# Side-chain changes in a minibinder against a protein-tyrosine-phosphatase

The starting design is a 66-residue minibinder with no confidently predicted position on its target, a protein-tyrosine-phosphatase from Gemmatimonadota. All structures and outcomes described here are computed, and none has been confirmed by experiment.

Target sequence: MGSRNVLHVTFVCTGNTCRSPMAEVIAGRIIAERGIEHVTVGSAGSAAWPGDPASDGAREATREAGLDLESHRSMPLTEEVVAASGLLLCMTGHHLRRCEELGGRGRSRLLTEMAGEEGRVDDPFGGSARVYRATFDQLVRLVGVVLDTVARDAESES

Starting design: SKRIPLKDSHALFKALMAEEGLSDPEVAKDQYKNLLHRFEGKESVAVSEFVKQFREQIRRYRGLPQ

The two are predicted to dock like this:
């Protein structure tokens, strides 16, 4: 067993109550299921208050999938969070620009583009359970693709 | 103190965003939804509280101290 750098991946949205908490918990499951080593995940919000729970819709969508967001507490996106992140995965273009302003240039990517897709991950807040489930399913697909890439790259660097 | 129904708050929100110089429609959409989340479960709010929460949210968006 040799020493390895751990890549910390941070998912970024605005409030850290809907999109990025769902992405984080999805990523945690995928990491466990695929045996991905040397990758950890977290999430933050560009306008988040500290300590807020995930939204009702996000909690329900994750619960339906056998995941749990009840312990999630929101975290503001700060220079310290950006500095601690090896990769920042952003829901929309303005989250990406904010990460870059906070020192993340070269380490910040749009989640959809890194997954080889066009578009963005829209905020489901205020929408129906169907909208939250659609967003959750979108994140499962995108995060799954990105984590395969990240795991492969991390293995190459070890 | 004056209250505003949250369903009618979009015009006030747009005025506040304009005062901050934040006119990008994509940013505005996300900021409005995030602000409404602070009031989840309420039908109305004191205008002063709406403005206070808006300014705190923009401060965090700009990375200013809490």

Each variant is made from the best design so far and compared with it. Every change is in the binder.

## 1. R60I

R60I, in helix 3, increases predicted affinity and is carried forward. The binder now has a defined pose, with Ile60 against the target's Ala47, Ala48 and Trp49. This nonpolar stretch of loop probably suits a compact hydrocarbon side chain better than a long, charged arginine.

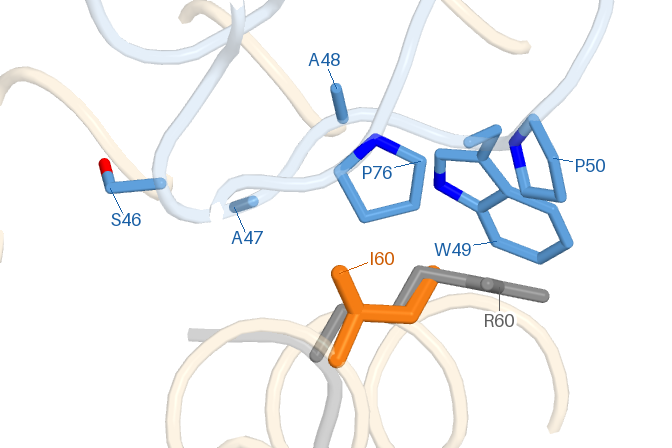
R60I beside target Ala47, Ala48 and Trp49, with the old side chain gray, the new one orange and target residues blue. The close-ups each come from a single predicted structure, whose polar contacts are dashed; only those that persist from model to model count as bonds in the text.

## 2. R38Q

With R38Q, in helix 2, predicted affinity decreases sharply. Arg38 lies against the target's Trp49 and forms a salt bridge with its Asp52. Neutral glutamine cannot supply that charge pairing, which may explain why the variant cannot be placed reliably.

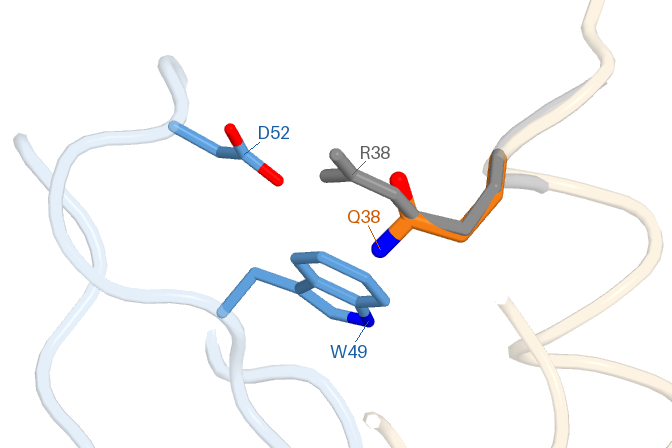
R38Q with target Trp49 and Asp52.

## 3. H37Q

H37Q also brings a large decrease in predicted affinity. His37, in helix 2, rests on the target's Ser55 and Phe125, whereas the glutamine variant has no dependable pose. An amide may be a poor substitute for the flat imidazole next to an aromatic ring.

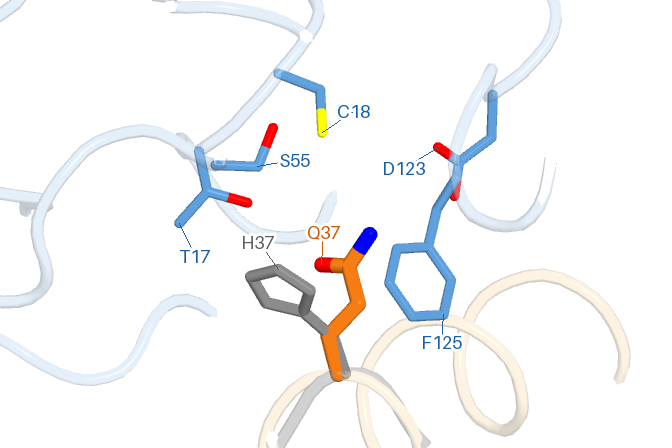
H37Q with target Ser55 and Phe125 among the surrounding residues.

## 4. D30E

Predicted affinity decreases steeply with D30E. From helix 2, Asp30 hydrogen-bonds to the target's Thr14 and His94 and forms a salt bridge with Arg19, despite the like-charged Asp123 nearby. Glutamate keeps the charge, yet the pose becomes uncertain, suggesting that one extra methylene puts the carboxylate out of register.

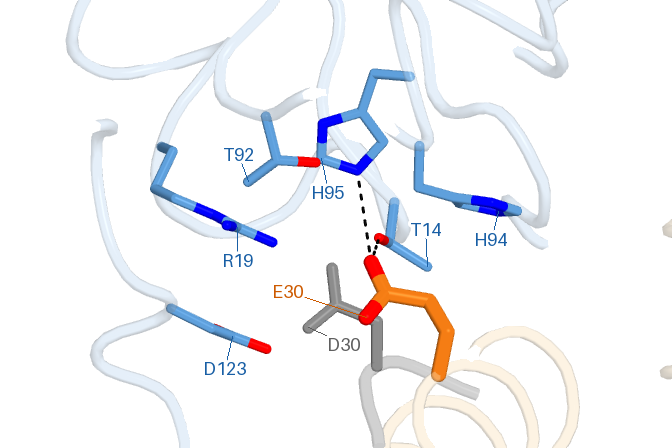
D30E amid target Thr14, Arg19, His94 and Asp123.

## 5. R62N

R62N leaves predicted affinity essentially unchanged and is not kept. Arg62, in helix 3, makes a backbone hydrogen bond to the target's Arg98, which Asn62 only grazes. That bond appears to contribute little.

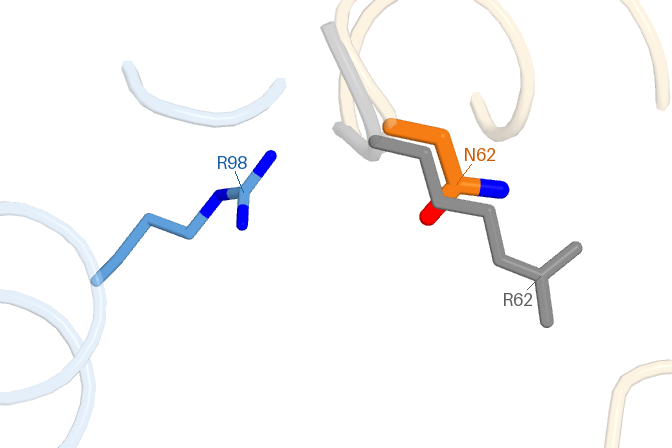
R62N next to target Arg98.

## 6. V27Q

V27Q, in helix 2, produces a large increase in predicted affinity and is retained. Both valine and glutamine lie against the target's His94. Elsewhere, binder Lys29 no longer sits close to the like-charged target Arg120, while binder Asp30 loses its hydrogen bond to Thr14. Reduced repulsion may help, but these contacts do not clearly explain so large a gain.

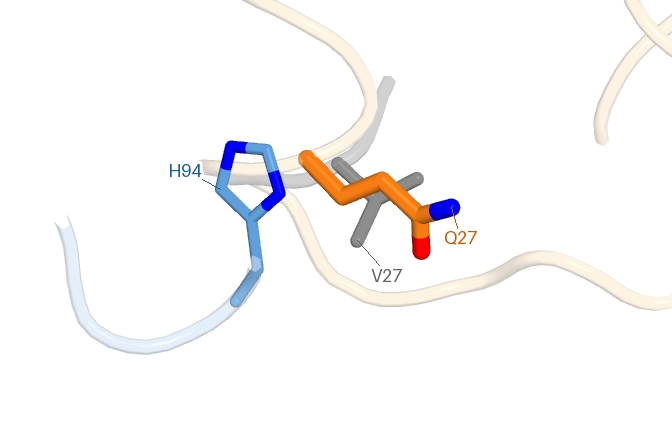
V27Q beside target His94.

## 7. R38Q with Gln27 present

Repeated on the current design, R38Q again decreases predicted affinity greatly and leaves the pose unresolved. Gln27 evidently does not compensate for removing the arginine that spans the target's Trp49 and Asp52.

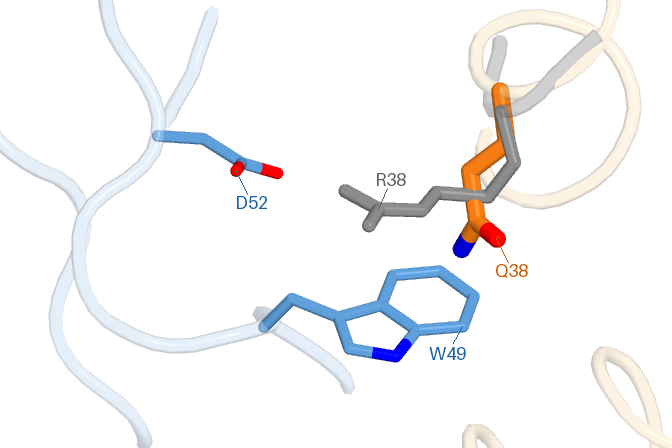
R38Q near target Trp49 and Asp52.

## 8. Q31F

Q31F increases predicted affinity and joins the best design so far. Gln31, in helix 2, only brushes the target's Thr14 and Ala47, while Phe31 packs against both. The larger, nonpolar ring probably fills space that glutamine leaves open.

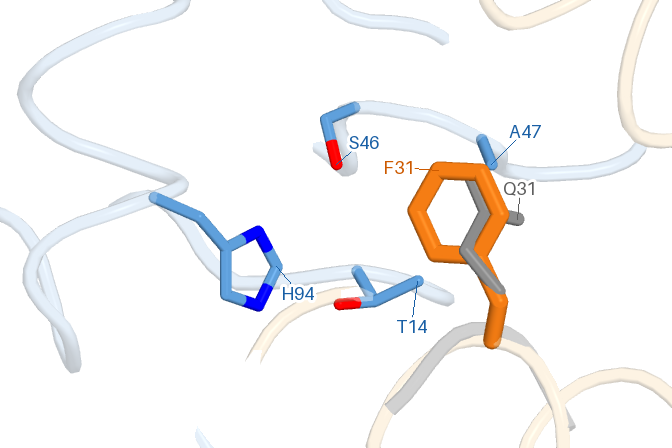
Q31F with target Thr14, Ser46, Ala47 and His94.

## 9. L35Q

A large decrease in predicted affinity follows L35Q. Leu35, in helix 2, lies against the target's Trp49, and with glutamine the binder has no reliable placement. A polar amide is plausibly a poorer partner for the indole than leucine's branched hydrocarbon.

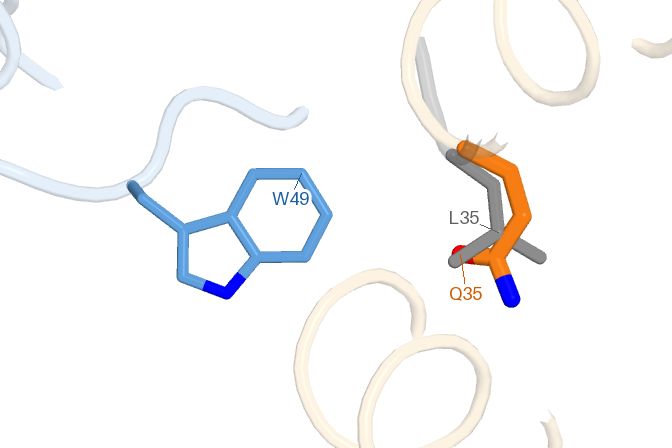
L35Q beside target Trp49.

## 10. Q53L

For Q53L, in helix 3, predicted affinity decreases markedly. Gln53 makes only glancing contact with the target's Trp49, yet leucine leaves the pose in doubt. So slight a contact does not account for the loss.

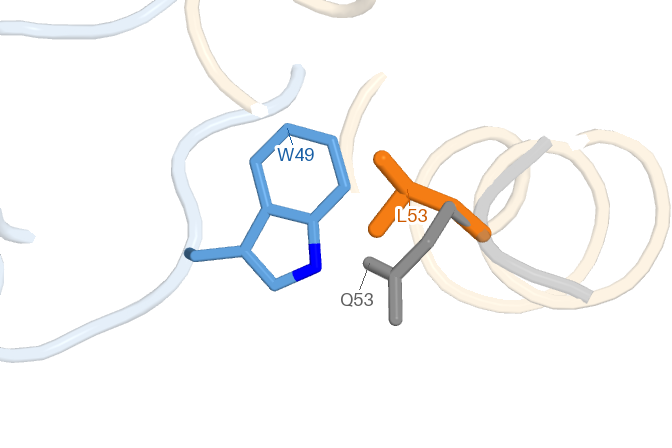
Q53L near target Trp49.

## 11. L36P

L36P decreases predicted affinity severely. Leu36 sits against the target's Phe125, and the proline variant has no trustworthy pose. Proline lacks a backbone amide hydrogen and probably distorts helix 2, so the damage may extend well beyond this contact.

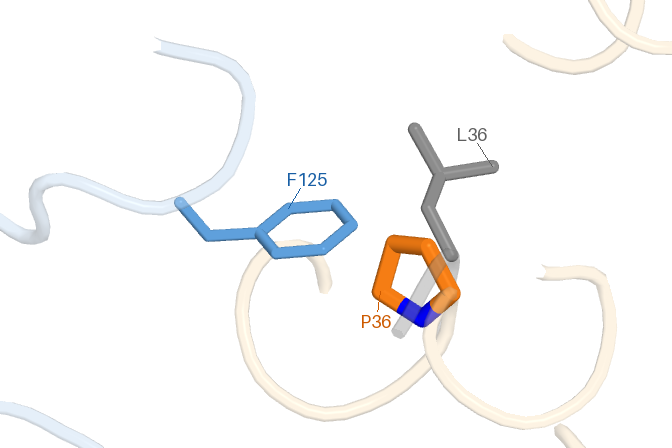
L36P beside target Phe125.

## 12. D24Q

Predicted affinity decreases by a wide margin with D24Q. Asp24, in the loop before helix 2, forms a salt bridge with the target's Arg97. Without the charge the binder's position is uncertain, consistent with this pair securing one end of the helix.

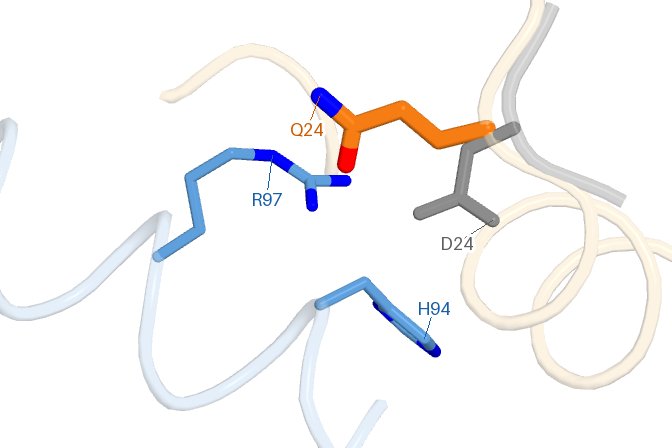
D24Q with target His94 and Arg97.

## 13. E26K

The charge reversal E26K causes a large decrease in predicted affinity, and no convincing pose remains. Glu26, in helix 2, pairs with the target's Arg120, although Asp122 is also close. Lysine would face a like charge in Arg120, which apparently outweighs any attraction to Asp122.

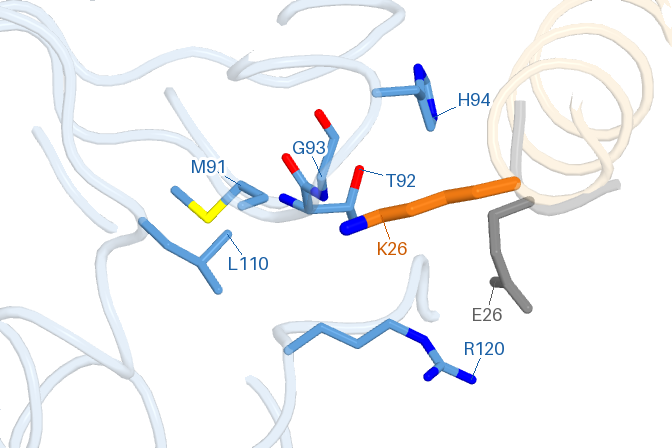
E26K with target Arg120, Thr92 and His94.

## 14. Q53Y

With Q53Y, predicted affinity decreases heavily. Like leucine, tyrosine gives no settled pose in place of glutamine's light touch on the target's Trp49. The contacts again offer no explanation, though both results suggest that this position disfavors more hydrophobic side chains.

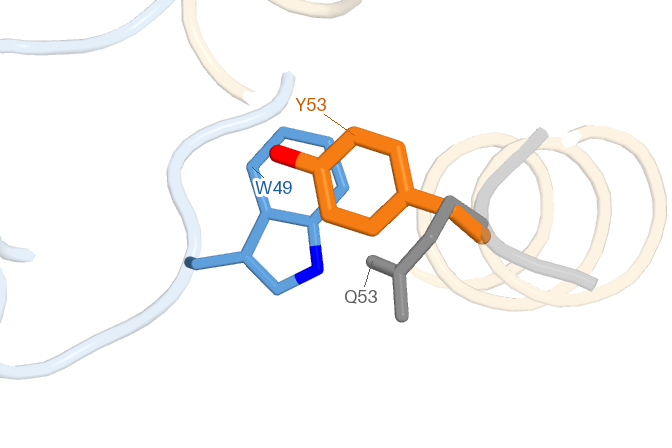
Q53Y near target Trp49.

## 15. H37L

H37L results in a large decrease in predicted affinity. His37's packing against the target's Ser55 and Phe125 gives way to an undetermined pose. Since neither leucine nor glutamine replaces it, hydrophobicity or neutral polarity alone seems insufficient here.

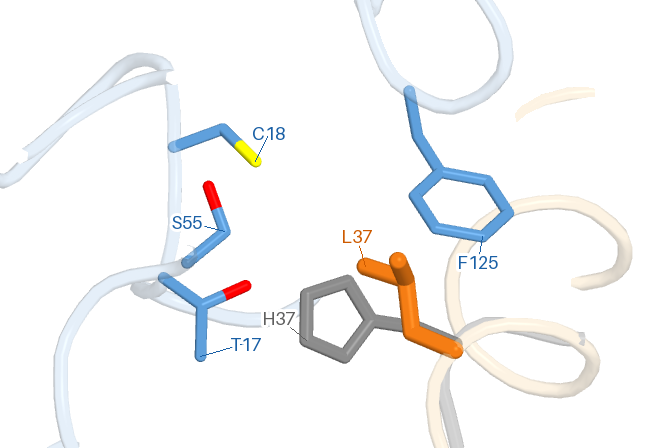
H37L with target Thr17, Cys18, Ser55 and Phe125.

## 16. L35Y

On making L35Y, predicted affinity decreases strongly. Tyr35 still meets the target's Trp49, but the binder shifts, bringing its Phe13 and Phe31 onto that residue as well, the latter with a backbone hydrogen bond. Meanwhile, binder Glu26 and Asp30 lose their salt bridges to Arg120 and Arg19, and Gln27 leaves His94. The extra packing apparently cannot repay those losses.

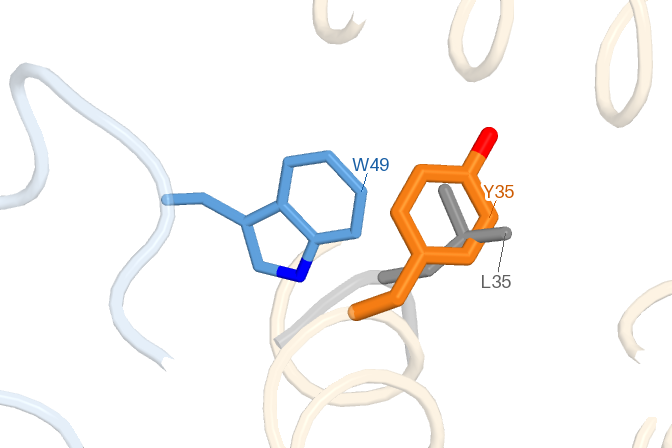
L35Y beside target Trp49.

## 17. K33S

K33S has no appreciable effect on predicted affinity and is not adopted. Lys33, in helix 2, hydrogen-bonds to the backbone of the target's Asp123 and lies against that residue and Phe125. Serine keeps only the Phe125 contact, and binder Glu40 loses its own contact with that ring. The lost interactions seem dispensable in this design.

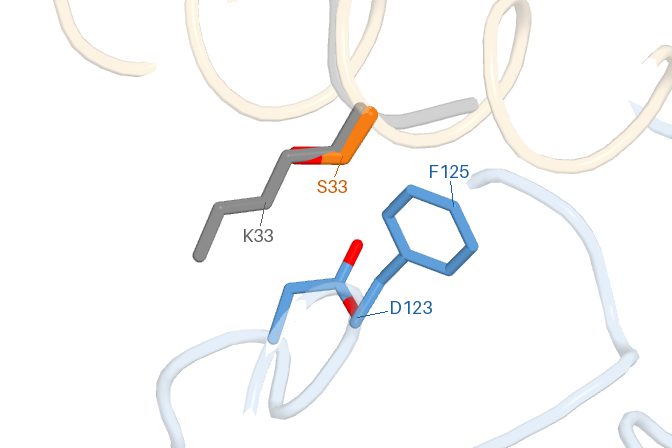
K33S with target Asp123 and Phe125.

## 18. Q27W

Q27W decreases predicted affinity substantially. Gln27 rests on the target's His94, but with tryptophan the binder cannot be positioned with confidence. A site that accepts valine and favors glutamine may lack room for an indole.

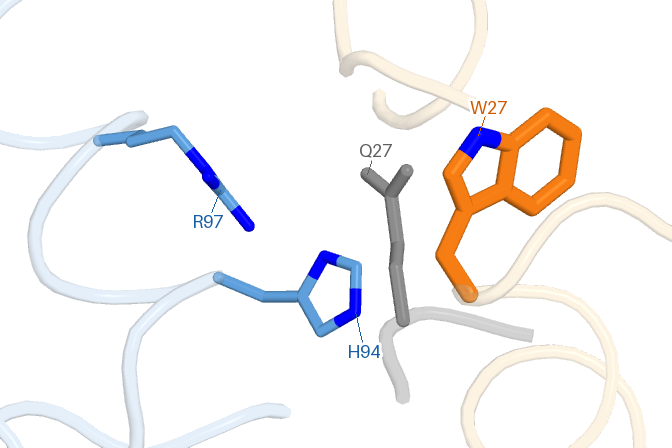
Q27W with target His94 and Arg97.

## 19. H37R

Predicted affinity increases with H37R, and the change is kept. Arginine gives up histidine's contact with the target's Ser55 but stays against Phe125, adding a hydrogen bond to Thr17 and a salt bridge with Asp123. Its reach and positive charge, which glutamine and leucine lack, probably account for the gain.

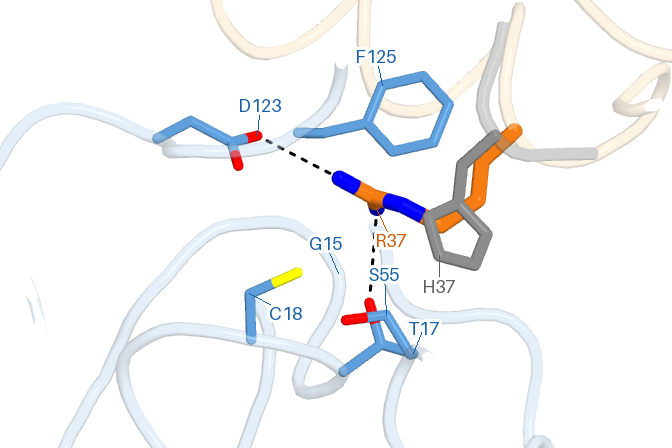
H37R with target Thr17, Ser55, Asp123 and Phe125.

## The resulting design and what the target favors

The best design overall carries V27Q+Q31F+H37R+R60I. Its interface is confidently modelled, and its predicted affinity is far above that of the start.

Final design: SKRIPLKDSHALFKALMAEEGLSDPEQAKDFYKNLLRRFEGKESVAVSEFVKQFREQIRIYRGLPQ

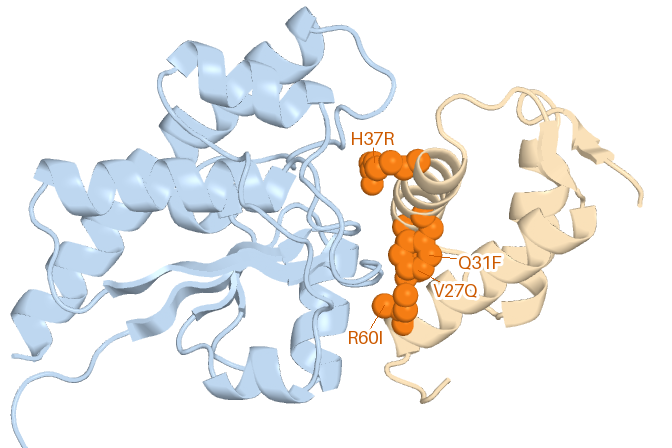
The whole final complex, with the target pale blue, the binder pale orange and side chains that differ from the start as orange spheres.

The predictions favor complementary charges along and just before helix 2. Binder Asp24 pairs with target Arg97, Glu26 with Arg120, Asp30 with Arg19, Arg37 with Asp123, and Arg38 with Asp52. Length appears to matter too, since position 30 prefers aspartate to glutamate.

Nonpolar side chains are favored around the target's Ala47 to Trp49 loop, with binder Phe31 against Thr14 and Ala47, and Ile60 across the loop and onto Pro76. Beside target His94, glutamine is the best residue tried at position 27. Its advantage remains unexplained, as Lys29 is again near Arg120 in the final model and Asp30 again bonds to Thr14. Binder Leu35, Leu36 and Gln53 are best left alone, although none is a notable contact in that model, whereas positions 33 and 62 tolerate the smaller polar residues tried.

The predictions argue against removing or reversing the paired charges, proline within helix 2, glutamine or leucine at 37, and leucine or tyrosine at 53. They also disfavor bulky aromatics at 27 and 35, and added packing on Trp49 that comes at the expense of the salt bridges.